# Reshaping a nanobody's interface with ComGF

The starting design was a 121-residue nanobody modelled against a patch of strands and loops on ComGF, a minor pilin of the Bacillus competence type IV pilus.

Target sequence: MQLFLFLSFGCVLIFSAAEKARPFEDINRFSQMEWKQTVQQLDEELSRAAAVKSVKGGKALEYISDQGRVITIEPYQEMLRKRTDQAGHLPLLHKVKQFHVRTSQYRAILKVTDGSGKVHEAVFFTYKGVVPKS

Starting nanobody: QVQLQESGGGLVQPGGSLRLSCAASGRTSSNDARSWFRQAPGKEREFVATANPDSRTRFYADSVQGRFTVSRDNAKNTVYLQMNSLKPEDTAVYYCAIRVEENDGSIKMYWGQGTQVTVSS

The predicted pose of the binder on its target:
Amino acid sequence: MQLFLFLSFGCVLIFSAAEKARPFEDINRFSQMEWKQTVQQLDEELSRAAAVKSVKGGKALEYISDQGRVITIEPYQEMLRKRTDQAGHLPLLHKVKQFHVRTSQYRAILKVTDGSGKVHEAVFFTYKGVVPKS
Amino acid sequence: QVQLQESGGGLVQPGGSLRLSCAASGRTSSNDARSWFRQAPGKEREFVATANPDSRTRFYADSVQGRFTVSRDNAKNTVYLQMNSLKPEDTAVYYCAIRVEENDGSIKMYWGQGTQVTVSS
Repeated sequence: MQLFLFLSFGCVLIFSAAEKARPFEDINRFSQMEWKQTVQQLDEELSRAAAVKSVKGGKALEYISDQGRVITIEPYQEMLRKRTDQAGHLPLLHKVKQFHVRTSQYRAILKVTDGSGKVHEAVFFTYKGVVPKS
Repeated sequence: QVQLQESGGGLVQPGGSLRLSCAASGRTSSNDARSWFRQAPGKEREFVATANPDSRTRFYADSVQGRFTVSRDNAKNTVYLQMNSLKPEDTAVYYCAIRVEENDGSIKMYWGQGTQVTVSS
């Protein structure tokens, strides 16, 4: 099972055999792998963010990256997506029924409800603090 | 709709100090966060400091912590960056930025044109 791995001499075949170790993700259902990857990415980015805010009544998260870009995490067509400077479309999660963001001074708490109604929650520390709601 | 003008940059020797100013005009609020970023030649722009609306909440990049102080004067609609113990690595164009909440609740960033700081013998 393990190993497609050492096949530089067969780099081409490495792809055909190595893919057995990779989980197949069906974009028509919620994926725990996508969830874990999304959480890991946001943990890194929010810890470095210059500012973090819950927007649209808690239905979206916006933050300022350490390079000054405005990043939006929001629901779109049964997915959770990331946009940069209010442009582009990067799907992070599929089969998202609801998305909600709560914030406190140094934390953002994200809740995602999948299509089956199961709730997935993650807490992120925001070292530079959260901008209060206006 | 928001205009920002930085000033106070210049040439300074290592170990020296400079004070940058950024005057804002147009539609601003005391509840907007005011930030400084910088960009050295050939590098990506990086965060330096932010003054949140709370009079006591300030944040700094690790590389400037303890040497730089951000402050704001709401009556003059101005944010300052006091830079002490300057190093050649601090050489960059320094940009003032203001984070504004739009009518739909989204965030928009406004940027000044930048002021050059050069730290060299």

The nanobody used its framework as well as its loops (numbering is sequential along each chain, with no antibody scheme). Framework residues F37, E44, R45, F47 and W111 gathered around the target's D66 to G68, while F59 of CDR2 lay against target Y106 and Y127 to G129. CDR3 covered the strands bearing target A51, K53, E62, I64 and V70.

Every structure and binding outcome reported here was a computational prediction, not an experimental measurement. Each trial mutated the best design so far, called the parent sequence, and was compared with it.

## Trial 1: R99F

R99, in CDR3, rested against target A51, I64 and V131. Phenylalanine here was strongly disfavored by the calculation, and the variant could not be placed reliably. A ring would seem to suit those nonpolar neighbors, but in this sequence the loop may have been unable to accommodate it. The parent sequence kept its arginine.

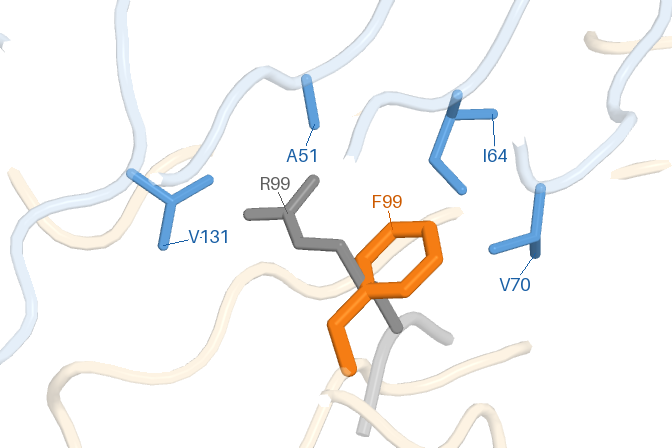
R99F beside target A51, I64, V70 and V131, with the old side chain in gray, the new one in orange and target residues in blue. Only one of the repeated predictions is pictured each time, with dashes for its possible hydrogen bonds; the text counts only contacts that most of the models share.

## Trial 2: D104P

D104, farther along CDR3, had no consistent contact with ComGF. The proline variant was predicted to bind much more weakly and was dropped. No dependable binding mode emerged; proline restricts the backbone, so it may have disturbed the loop's shape.

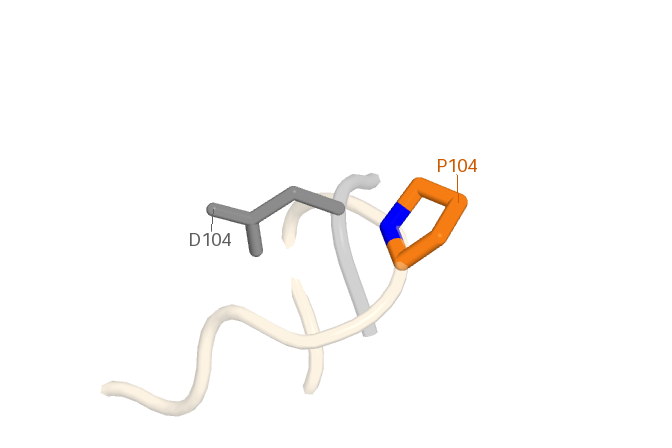
D104P, with no target residue near enough to draw.

## Trial 3: D104V

The same noncontacting aspartate was next changed to valine. The calculation strongly disfavored the mutation, and D104 stayed. Again the placement was uncertain. Aspartate is comfortable in turns and in solvent, so both results suggested a role in supporting the loop that neither nonpolar replacement could fill.

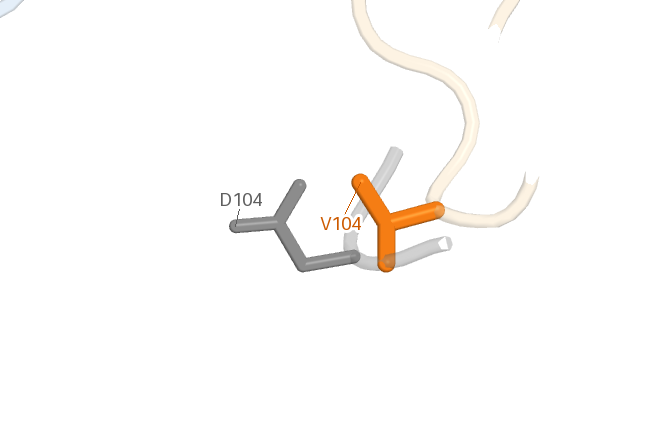
D104V, with no target residue within drawing distance.

## Trial 4: R99H and E101D

Two CDR3 residues changed together: R99, which touched target A51, I64 and V131, and E101, which formed a salt bridge with target K53 and a hydrogen bond with S134. Predicted binding was far weaker, and the pair was discarded. There was no trustworthy complex to inspect. Both side chains became shorter and may have fallen short of their partners, but their effects could not be separated.

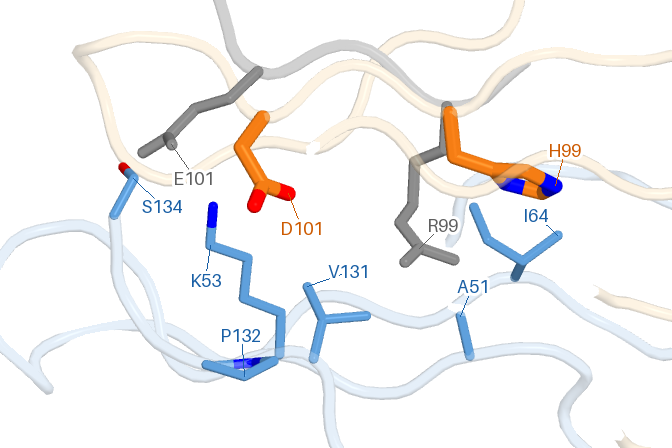
R99H and E101D laid onto the parent's pose, with target A51, K53, I64, V131, P132 and S134.

## Trial 5: I107Q

I107 of CDR3 lay against target K53, E62 and V70, its backbone hydrogen-bonded to E62 and Q86. Glutamine was heavily disfavored by the calculation and was not kept. The variant had no well-defined position on the target. A polar amide was probably a poor match for a surface made of valine and the carbon stems of charged residues.

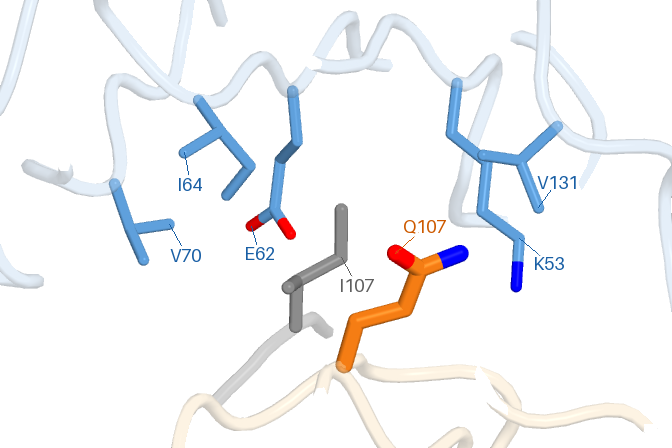
I107Q laid onto the parent's pose, among target K53, E62, I64, V70 and V131.

## Trial 6: F59Y and E101F

The nanobody's F59 contacted target Y106, Y127, K128 and G129, while its E101 held target K53 and S134. This double mutant was predicted to bind far more weakly, leaving the parent sequence unchanged. It gave no reliable pose. Phenylalanine cannot make the glutamate's salt bridge, which offered one explanation, although the added hydroxyl at position 59 could also have contributed.

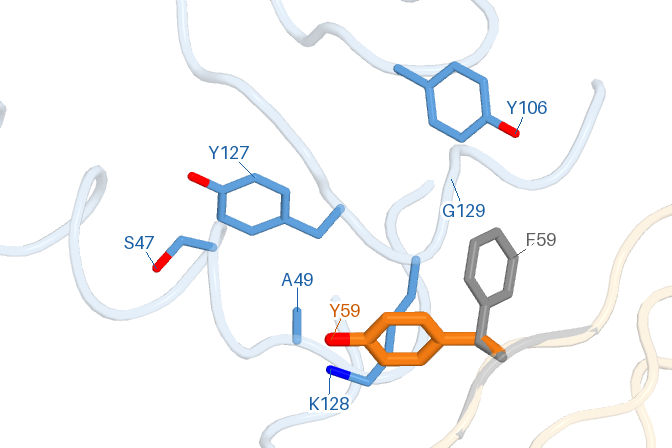
F59Y laid onto the parent's pose, near target S47, A49, Y106, Y127, K128 and G129.

## Trial 7: S106H

S106 in CDR3 made a hydrogen bond to target Q86. Histidine was favored by the calculation, and S106H entered the parent sequence.

The imidazole lay against target K56, E62 and Q86 and hydrogen-bonded to E62, while the nanobody's F59 lost touch with target G129. Histidine likely suited this polar patch because it covered more surface than serine while still offering hydrogen bonds.

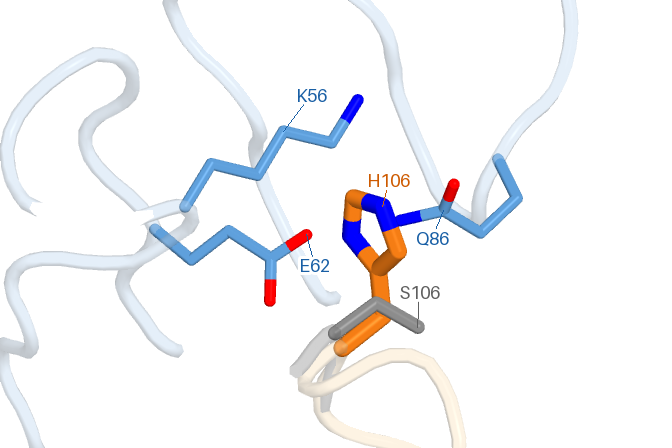
S106H with target K56, E62 and Q86.

## Trial 8: I107L

With H106 beside it, the nanobody's I107 touched target K53 and V70 and made a backbone hydrogen bond to E62. The leucine variant was predicted to bind much more tightly and became the parent sequence.

L107 kept the K53 contact and the backbone bond but exchanged target V70 for I64. Nearby, the backbone of nanobody G105 bonded to target K53, and E101 replaced R99 against target V131. Leucine is as large as isoleucine but branches farther from the backbone. Taken with the glutamine result, this suggested a site that preferred a hydrophobic side chain of a particular shape.

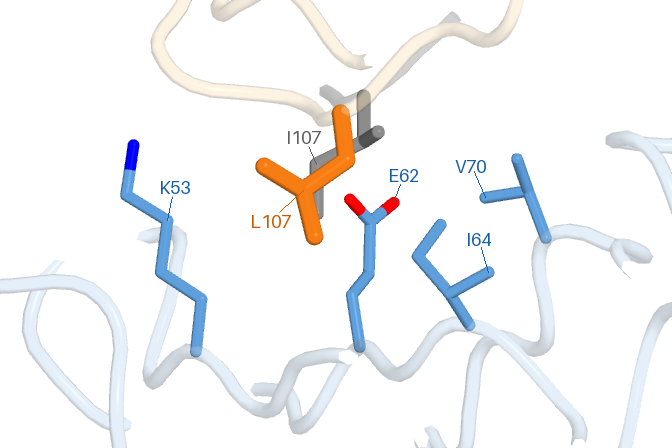
I107L with target K53, E62, I64 and V70.

## Trial 9: A33I

A33 in CDR1 made no persistent contact with the target. The calculation strongly disfavored isoleucine, so alanine remained.

I33 only grazed target A50, A51 and V131. Around it, the nanobody's R99 traded target A51 for V131, E101 traded V131 for a hydrogen bond to S134, and N52 bonded to the backbone of target K128. The added bulk may have displaced its neighbors without gaining much packing of its own.

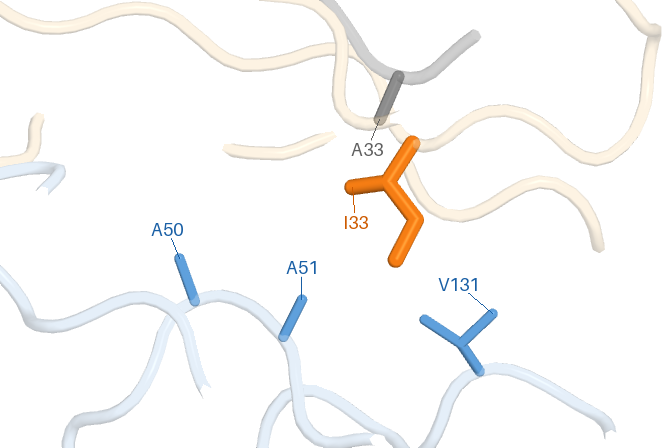
A33I near target A50, A51 and V131.

## Trial 10: N103S

N103 in CDR3 had no regular partner on ComGF. With serine, predicted binding was essentially unchanged, and the parent sequence stood. S103 also stayed off the target, although the nanobody's E101 gained a hydrogen bond to target S134. Either small polar residue apparently served at this point in the loop.

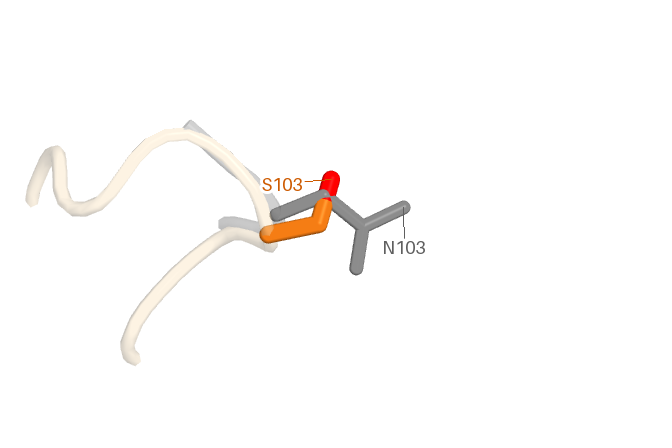
N103S, with no target residue close enough to appear.

## Trial 11: N52Y

N52 in CDR2 lightly brushed target K128. Tyrosine was predicted to make the nanobody bind much more weakly and was not carried forward.

The ring made only glancing contacts with target A50, A51, K128 and G129. In CDR3, G105 lost its backbone bond to target K53, E101 moved its packing from target V131 to K53, and R99 regained V131. As at position 33, a larger residue seemed to unsettle the interface without seating itself.

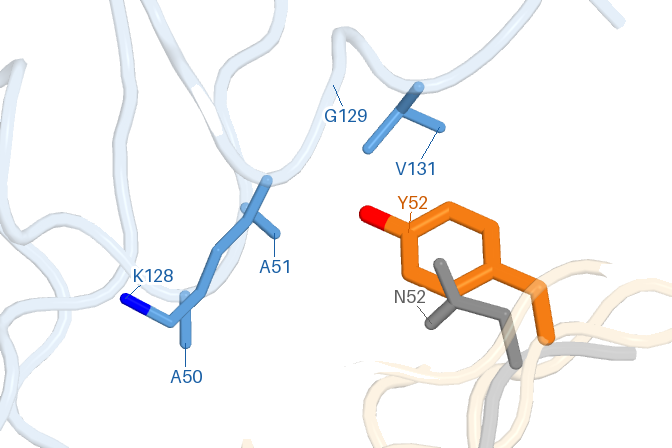
N52Y near target A50, A51, K128, G129 and V131.

## Trial 12: D32S and R99F

D32 in CDR1 had no lasting target contact, and R99 in CDR3 now touched target A51 and I64. The calculation favored the pair, and both mutations joined S106H and I107L in the parent sequence.

The nanobody shifted on the target. F99 sat against the nonpolar A50, A51, I64 and V131 of ComGF, and CDR1 became engaged, with T28, N31 and S32 against target P132 and A33 against G129. In exchange, nanobody F47 left target K128, E101 left V131, and G105 lost its bond to K53.

R99F alone had been strongly disfavored in the starting design, so its effect apparently depended on context. A small, neutral serine may have let CDR1 approach in a pose that accommodated the ring. However, positions 106 and 107 had also changed since then, and D32S was never tried alone, so neither mutation could take sole credit.

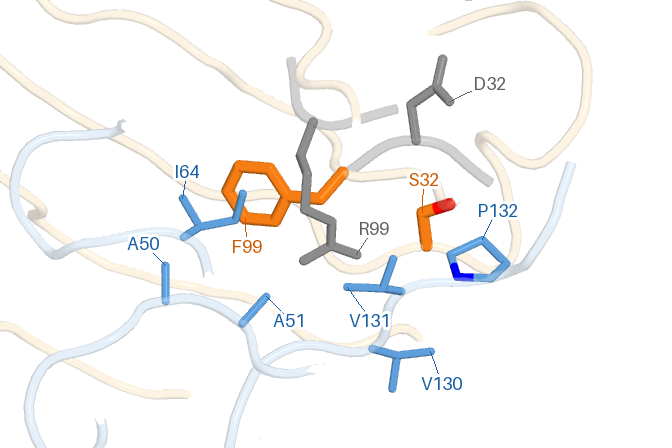
D32S and R99F with target A50, A51, I64, V130, V131 and P132.

## Trial 13: T57I

In the shifted pose, T57 of CDR2 leaned on target Y127 and hydrogen-bonded to it. Isoleucine was strongly disfavored by the calculation, and threonine was retained.

I57 touched target Q105 instead. Nanobody T28 and S32 came away from target P132, and A33 from G129, while F47 returned to K128. The threonine hydroxyl, which isoleucine lacks, probably helped hold this side of the nanobody in position.

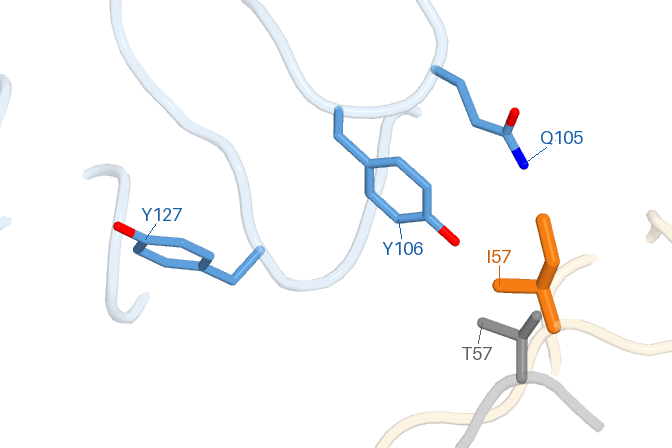
T57I with target Q105, Y106 and Y127.

## Trial 14: F99H

The nanobody's F99, against target A50, A51, I64 and V131, was changed to histidine. The variant was predicted to bind far more weakly and was set aside.

H99 reached only A51 and I64, and CDR1 residues T28, N31 and S32 all lost target P132. A smaller, more polar ring appeared to be a poor substitute on this hydrophobic patch.

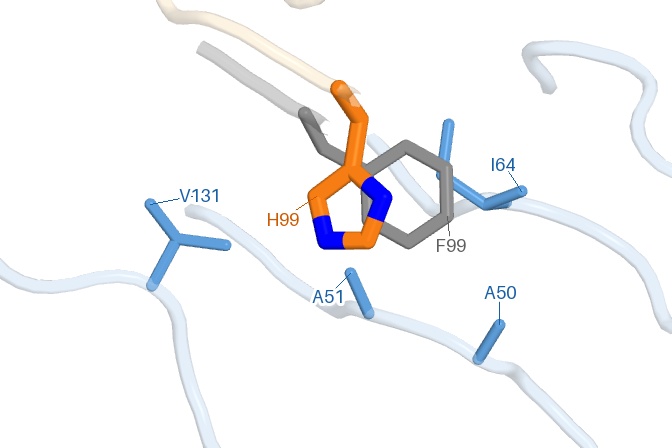
F99H with target A50, A51, I64 and V131.

## Trial 15: F99L

Leucine was then tried in place of F99, facing those same target residues. The calculation disfavored it by a wide margin, so phenylalanine stayed.

L99 retained only target I64, and CDR1 again let go of target P132, although nanobody F47 regained K128. Hydrophobicity alone seemed insufficient: this pose probably depended on the breadth of the phenyl ring as well.

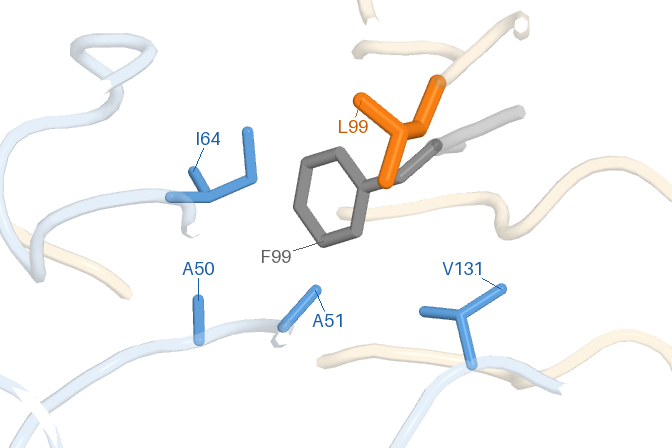
F99L beside target A50, A51, I64 and V131.

## Trial 16: T28D and T50S

T28 in CDR1 rested on target P132, while T50 in CDR2 just skimmed target G129. Together the mutations gave much weaker predicted binding, and neither was kept.

D28 made only marginal contact with target S134, as did S50 with K128. Nanobody N31 and S32 lost target P132 and A33 lost G129, while F47 recovered K128. Either a charge beside the target's proline or the missing methyl at position 50 might have loosened CDR1; the trial did not distinguish them.

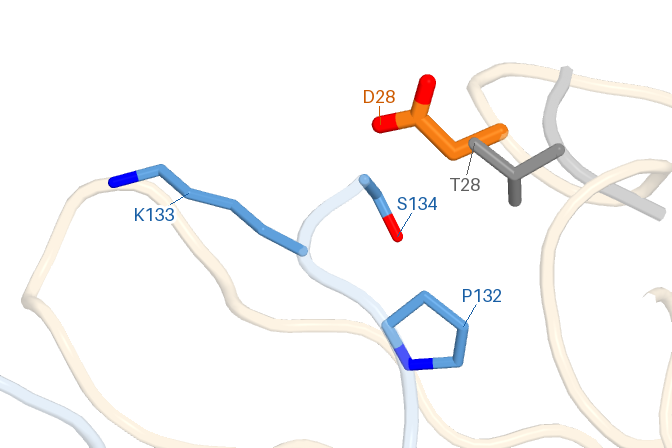
T28D near target P132, K133 and S134.

## The final design and what ComGF wants from a binder

The best design came from trial 12 and carried D32S, R99F, S106H and I107L. Its interface was modelled with confidence, and it was predicted to bind much more tightly than the starting nanobody.

Final sequence: QVQLQESGGGLVQPGGSLRLSCAASGRTSSNSARSWFRQAPGKEREFVATANPDSRTRFYADSVQGRFTVSRDNAKNTVYLQMNSLKPEDTAVYYCAIFVEENDGHLKMYWGQGTQVTVSS

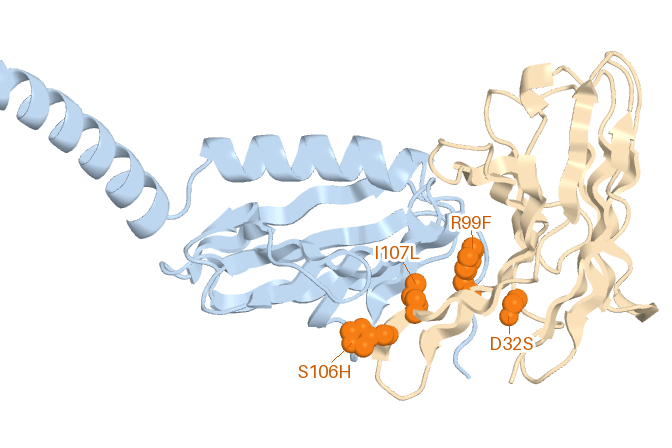
The whole final complex, with the target in pale blue, the nanobody in pale orange and side chains that differ from the start as orange spheres.

The predictions favored a hydrophobic center, with nanobody F99, L107 and M109 around target I64. In the final setting, position 99 preferred phenylalanine to histidine or leucine, and position 107 had done best with leucine. At the polar rim, they favored histidine at 106, hydrogen-bonding to target K56, E62 and Q86. Nanobody E101 formed a salt bridge with target K53, though it was never mutated alone.

Around that center, the framework held target D66 to G68, CDR1 lay against target P132, and CDR2 met target Y127 to V130. Here the predictions favored compact side chains on the nanobody: alanine at 33, hydrogen-bonding asparagine and threonine at 52 and 57, and serine at 32 in company with F99.

They disfavored extra bulk at 33 or 52, isoleucine in place of the hydroxyl-bearing T57, a polar amide at 107, and proline or valine at 104, even though D104 made no consistent contact. Once the pose had shifted, every disfavored variant lost some of CDR1's contact with target P132, suggesting that a design in this pose should preserve it.